Recognition of very short patch repair endonuclease by an antibody Fv

The surface this antibody covers on bacterial very short patch repair endonuclease is mostly helical. At its centre lie a short, highly charged helix and turn near the C-terminus, flanked by aromatic and aliphatic side chains.

Target sequence: MVDKVSKETRRKIMQSIKSRSHLEDEVSKALWKKGIRFRKNTKNLVGKPDISIKKYKVVIFIDSCFWHACPYHYKLPKSNIEYWEQKFNRNKKRDQEVNEYYLKNGWHVKRIWEHELKDDFNGTINDLLLFIRNSKKDQ

Starting design: VH: QVQLVQSGAEVKKPGASVKVSCKASGYISLGTLIHWVRQAPGQGLEWMGRILIFEPDTKYAPRLQDRVTMTRDTSTSTVYMELSSLRSEDTAVYYCARSDLFTYEFYWGQGTTVTVSS VL: DVVMTQSPLSLPVTLGQPASISCKSSQSLDKSYPFNTLHWFQQRPGQSPRRLIYKISNRDSGVPDRFSGSGSGTDFTLKISRVEAEDVGVYYCMQKIGYLRTFGQGTRLEIK

Predicted structure:
């Protein structure tokens, strides 16, 4: 009984990690194809942005539901929308603190959710390209 | 269990607007989408658009984007579809449907009949 | 606009025999566009639709294994290996490209 629940939980975790890595690769391919050059997975920057362009002070976060109050990882009760909103707001506060750090230091910050990419990949990429272009103008 | 309960039938005159509600019960996530799909009498299904329930992110079918507005109230887990400048051709059953971008669940509401007549 | 063309539009089938429904799109499911896909729906007489197949070939929970989906690019097929009386209804494909969902016209399946 407990072993079956742990296996299912581990399977969901591994599926989420695999899905996220695939999304990051697709975003990187799309940006590279459009002539954007960047660094991936910049671990020495605050918040460990998924993409950075230091020349233009750009950081980009791809927010995973797995790490940012994804309902699968918190097992929300039925119709308990208030509980879910509390978890979402806590994660949002953490992200806001990271965003404020970069903004105070003159950086441009963009956050995109995995679900935005899954629902409208091309539209999300176009918004990201516009963000990067506007950030270049400020430099 | 997940349920979608829609508001009751409506009769409208040409030129008016209609607002149909869809209340979702049960589990809701960041990836939960509510779609609106209509079916004119004897006709096929037409996708009208969708809204994310936790973010006011809407996408509409291009043919309807000038007349359709979707909104939501997260405190009641309810989404709304408003169709303006109604014509007799808008007479249809209007369905809401729930999907989730991560679980791939898909459920339909019971439908709401909207009749547009003089 | 994406156009989804189903054939046949009317499909009379003898009980127990196989049935095949074709769905063709004016726009390809390009491999370079992740999360573009196609689903199949069934609408029995007087009922709301229900999804049978998601992501081209995956059966939804509770869908009999006599239903199968296949295809790629612009061409997709729903097959019923042995038609039963409960299979009467209208079948729709729906393509998802980006956020845009587009239904086919429907195929009415009837028992001869």

Numbering runs sequentially along each chain. Binder residues are marked VH or VL, and unmarked residues belong to the target. All structures here are computed, so every effect on binding is a prediction rather than a measurement.

At the start, target D119 forms salt bridges with VH R50 and VL R101, while nonpolar loop residues from both chains rest on the surrounding surface.

1. Should VH G26N/L101N and VL F35S be adopted, the target is predicted to be held more weakly. In the starting design, VH L101 lies against H115 and D119, VL F35 covers L23, L117 and K118, and VH G26 only grazes K78. The variant cannot be placed reliably. Exchanging nonpolar contacts for small polar groups is a plausible cause, though no single mutation is isolated.

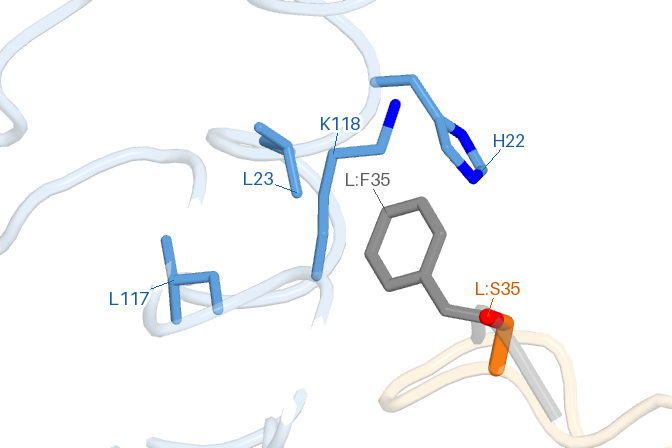
VL F35S laid onto the earlier pose near target L23, L117 and K118, with the old side chain gray, the new one orange and target residues blue. Here and below, any dashes link polar atoms that lie close in one sampled model; the discussion ignores those that don't recur across predictions.

2. Bottom line on VH L33Y with VL P34W: poorer predicted binding. VL P34 fits against E26 and F121, whereas VH L33 hardly reaches D119. Both replacements add bulk and may crowd the interface, but no dependable structure emerges to confirm this.

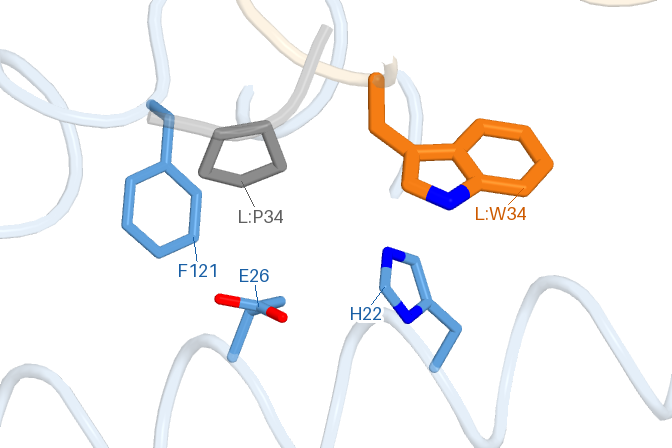
VL P34W laid onto the earlier pose, beside target H22, E26 and F121.

3. With VH Y27W/F102K and VL G98H, the modelled binder may well bind the target less avidly. VH Y27 and VL G98 make only glancing contacts, but VH F102 sits among C65, H115 and K118. A lysine there could bring positive charge close to K118, although the variant's own contacts are uncertain.

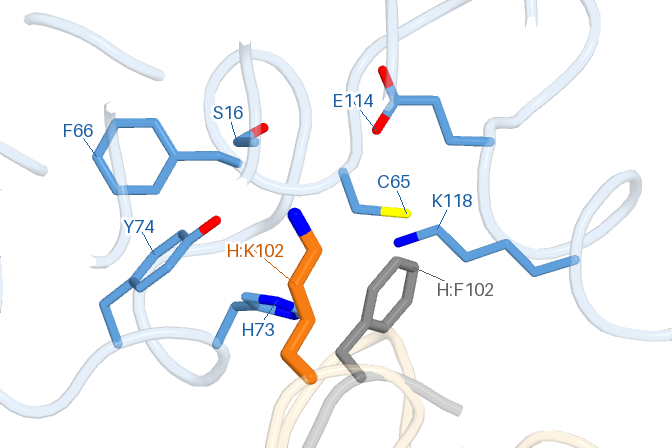
VH F102K among target residues including C65, E114 and K118.

4. Should the binder carry VH F102I/F106Y, its computed affinity holds roughly steady. The binder shifts, and VH I102 retains C65 while giving up H115 and K118. VH position 106 makes no lasting contact in either form. An aromatic ring therefore seems dispensable at VH 102 when another hydrophobic group replaces it. The starting design remains the running best.

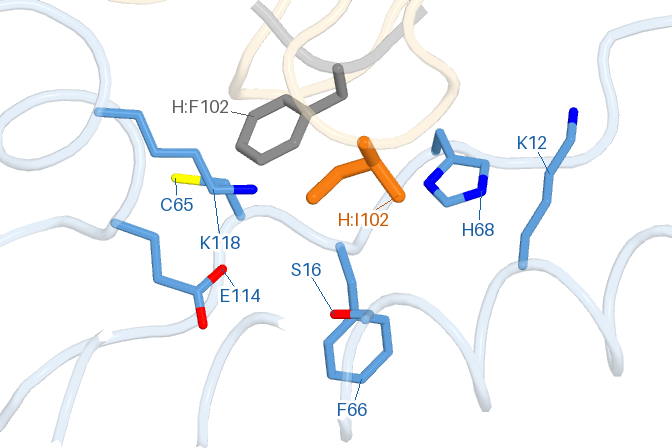
VH F102I with target C65, F66 and K118.

5. VH G26S/L101Y with VL K96Q probably impairs binding, by prediction. VL K96 lies along D119 and hydrogen-bonds to the backbone of K118 and D119, bonds that a shorter, neutral glutamine may not sustain. Tyrosine may also fit poorly where VH L101 meets H115 and D119. With no trustworthy placement of the variant, both remain inferences.

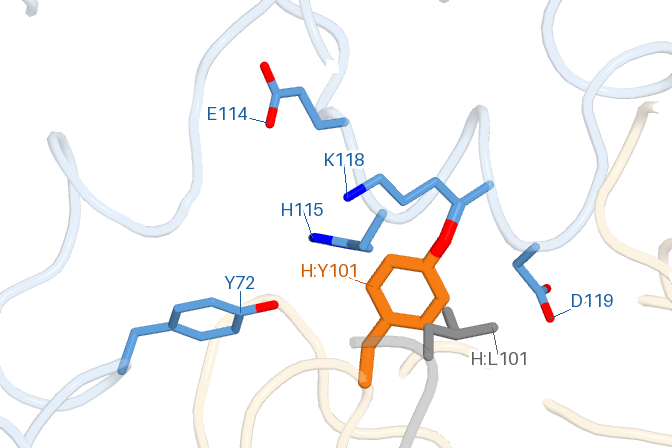
VH L101Y near target H115, K118 and D119.

6. Should VH F54Q/Y104M and VL K96Q be adopted, a weaker hold on the target is expected. VH F54 rests on I81, W84 and E85, while VH Y104 has no stable partner. The new arrangement is unresolved, but the glutamines could sacrifice both that aromatic packing and the backbone bonds of VL K96.

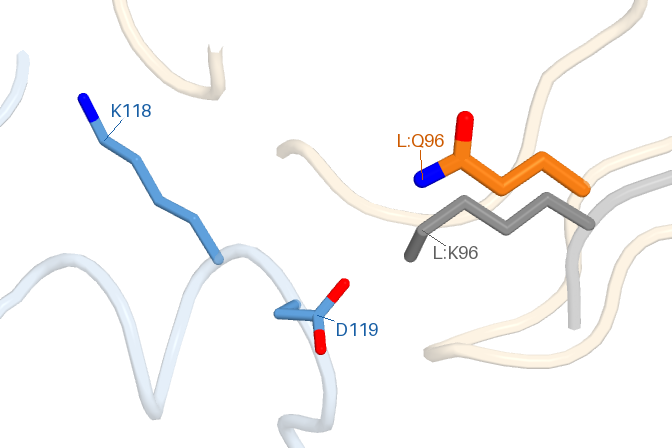
VL K96Q beside target K118 and D119.

7. Bottom line on VH Y27R/F54L with VL F35I: poorer binding in the model. No clear binding mode is found. VH F54, against W84, and VL F35, against L23 and L117, both become smaller aliphatic residues, so hydrophobicity alone may not replace their broad rings. VH R27 could also be unwelcome near K78.

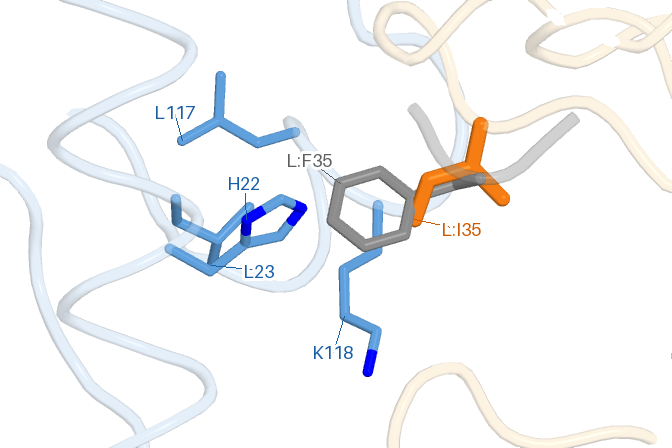
VL F35I laid onto the earlier pose, with target L23, L117 and K118.

8. With VH T103W and VL Y99I, the binder is predicted to bind less avidly. VL Y99 leans on D120 and shares a main-chain hydrogen bond with D119, whereas VH T103 has no persistent contact. A branched isoleucine might disturb that backbone pairing, or tryptophan might crowd its loop. The variant's position is too uncertain to decide.

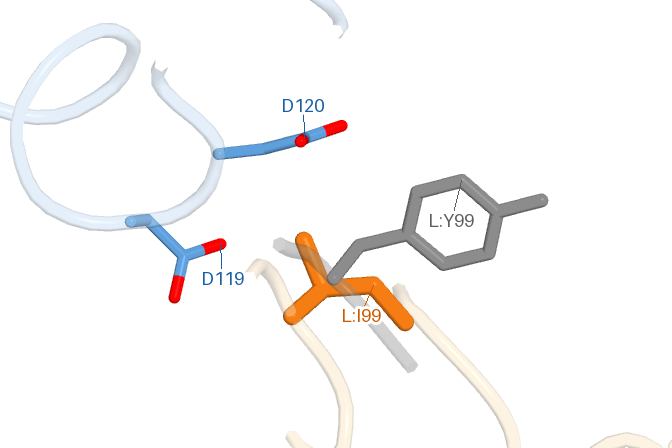
VL Y99I next to target D119 and D120.

9. Should the binder carry VH L30V/R50G, its affinity is expected to fall. VH L30 touches C65, F88 and W113, and VH R50 pairs with D119. The variant has no well-defined pose, but glycine cannot supply that salt bridge, which makes its loss a likely contributor. The running best is still the starting design.

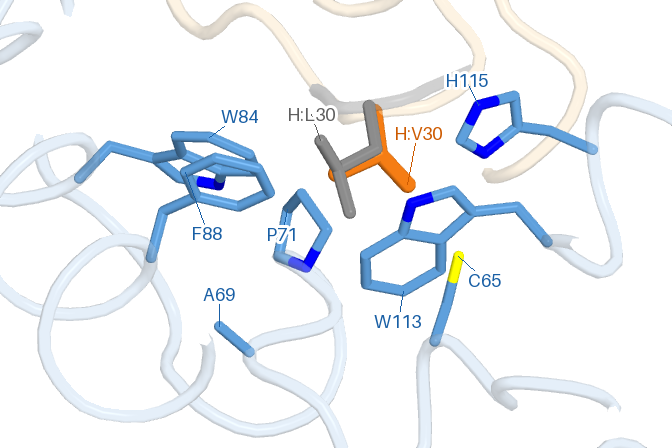
VH L30V laid onto the earlier pose, near target C65, F88 and W113.

10. VH L52F with VL G98D probably improves binding, and by a large predicted margin. VH F52 keeps the leucine's contact with H115 and extends to D119. Where glycine only skimmed the target, VL D98 settles against D120 and N122, hydrogen-bonding to the N122 side chain and the backbone of F121 and N122.

A carboxylate suits the exposed amides at the start of a helix. Together, the new contacts appear to outweigh the nearby like charge of D120 and the loss of contact between VH L30 and F88. Both mutations enter the running best.

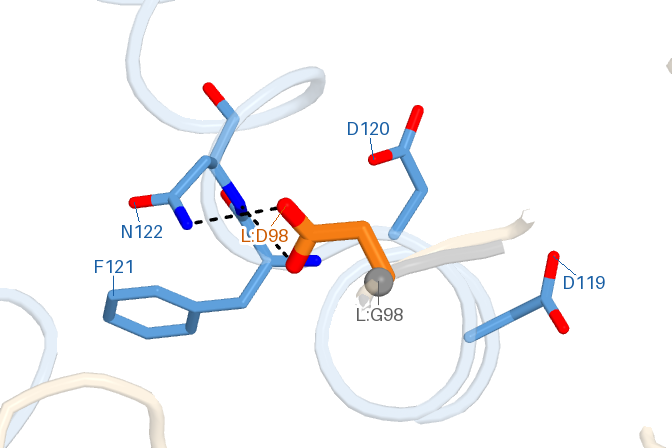
VL G98D with target D119, D120, F121 and N122.

11. Should VH L30M/Y104G and VL D98G be adopted, the target is predicted to be held far more weakly. In the running best, VH L30 meets C65, A69 and W113, and VH Y104 brushes K118. No credible complex emerges for the variant. Removing the hydrogen bonds of VL D98 is the readiest explanation, though VH G104 may also loosen its loop. The mutations are dropped.

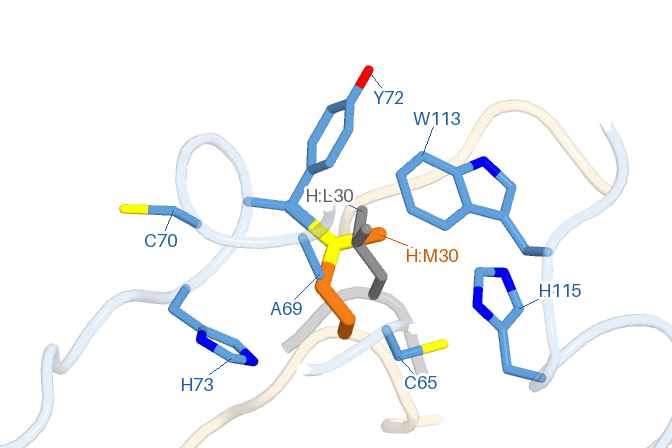
VH L30M among target C65, A69, W113 and H115.

12. Bottom line on VH L30P/E55K with VL Y33V: improved predicted binding. VH K55 trades the glutamate's hydrogen bond to W113 for a salt bridge with E116 and packing against Y72. VH P30 gives up the leucine's contacts and just reaches F66 and H115, while VL position 33 stays marginal to N122.

The binder also repositions, bringing hydrogen bonds from VH T103 to K12 and from VH E105 to T9. The gain may therefore owe as much to the new seating as to charge pairing. All three mutations are carried forward.

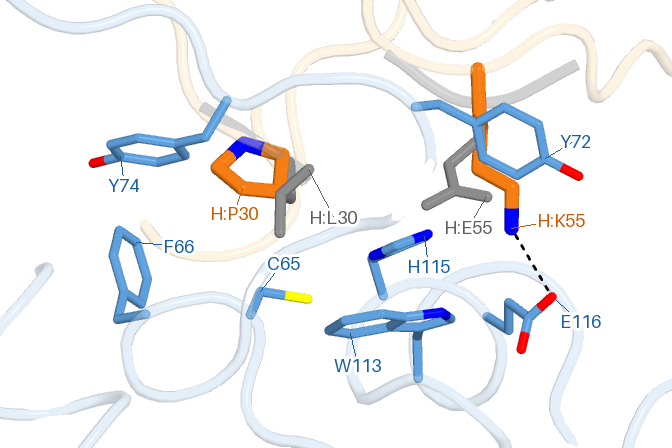
VH L30P/E55K, with the old binder laid onto the new pose, near target F66, Y72, W113 and E116.

13. With VH K55E/D57N and VL N36S, the modelled binder may well bind more avidly. The restored VH E55 loses the salt bridge but hydrogen-bonds to W113 and H115, at the price of lying near E116. VH N57 removes another negative charge beside E116, which may make that price affordable.

VL position 36 has no steady contact before or after, though neighbouring VL F35 gains H22 and loses L117. This variant becomes the running best. Since opposite mutations at VH 55 have each accompanied a gain, neither charge is shown to be superior there.

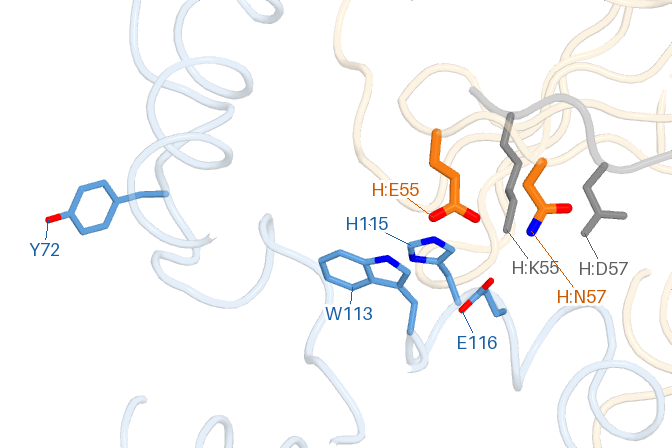
VH K55E/D57N with target Y72, W113, H115 and E116.

14. Should the binder carry VH Y27A/I28P and VL V33E, its predicted affinity stays about level. VH A27 loses a faint contact with N80, and VH P28 lacks the isoleucine's backbone hydrogen bonds to N80 and W84. Packing by VH P30, VH F54 and VH E55 also thins. Meanwhile, VL E33 reaches F121 and VL F35 regains L117, so gains on one chain may offset losses on the other. The running best is unchanged.

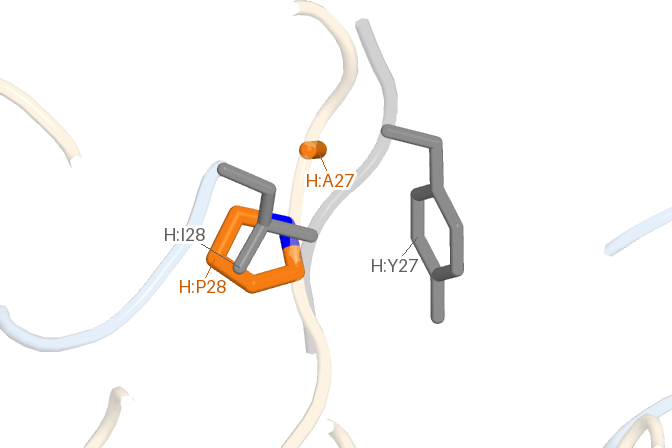
VH Y27A/I28P, with the old binder laid onto the new pose and no target residue near enough to draw.

The best design overall comes from trial 13 and carries VH L30P/L52F/D57N and VL Y33V/N36S/G98D. It is predicted to bind far better than the start, with moderate confidence in its modelled interface.

Final design: VH: QVQLVQSGAEVKKPGASVKVSCKASGYISPGTLIHWVRQAPGQGLEWMGRIFIFEPNTKYAPRLQDRVTMTRDTSTSTVYMELSSLRSEDTAVYYCARSDLFTYEFYWGQGTTVTVSS VL: DVVMTQSPLSLPVTLGQPASISCKSSQSLDKSVPFSTLHWFQQRPGQSPRRLIYKISNRDSGVPDRFSGSGSGTDFTLKISRVEAEDVGVYYCMQKIDYLRTFGQGTRLEIK

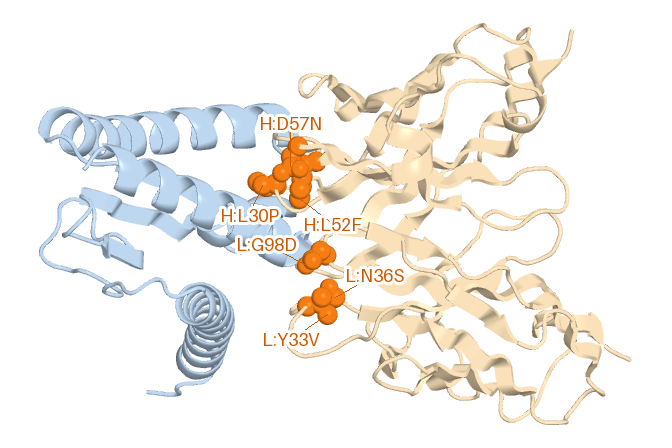
The final complex, with the target pale blue, the binder pale orange and side chains that differ from the start as orange spheres.

The predictions favor a binder that surrounds target K118 through N122 with polar partners. VH R50 and VL R101 pair with D119, and VH K59 with D120. VL K96 and VL Y99 bond to the target backbone, and an aspartate at VL 98 engages N122.

Around this centre they favor nonpolar packing: VH F52 and VH L101 over H115, a hydrophobic residue at VH 102 against C65, VH P30 and VH F54 on W84 and F88, and VL P34 and VL F35 by E26 and F121. Near E116, they lean toward a neutral amide at VH 57.

They disfavor removing the side chains of VH R50 or VL D98, neutralizing VL K96, shrinking VH F54 or VL F35, enlarging VL P34, and placing polar groups at VH 101 or VH 102. Because every trial combines mutations, each of these preferences remains an inference.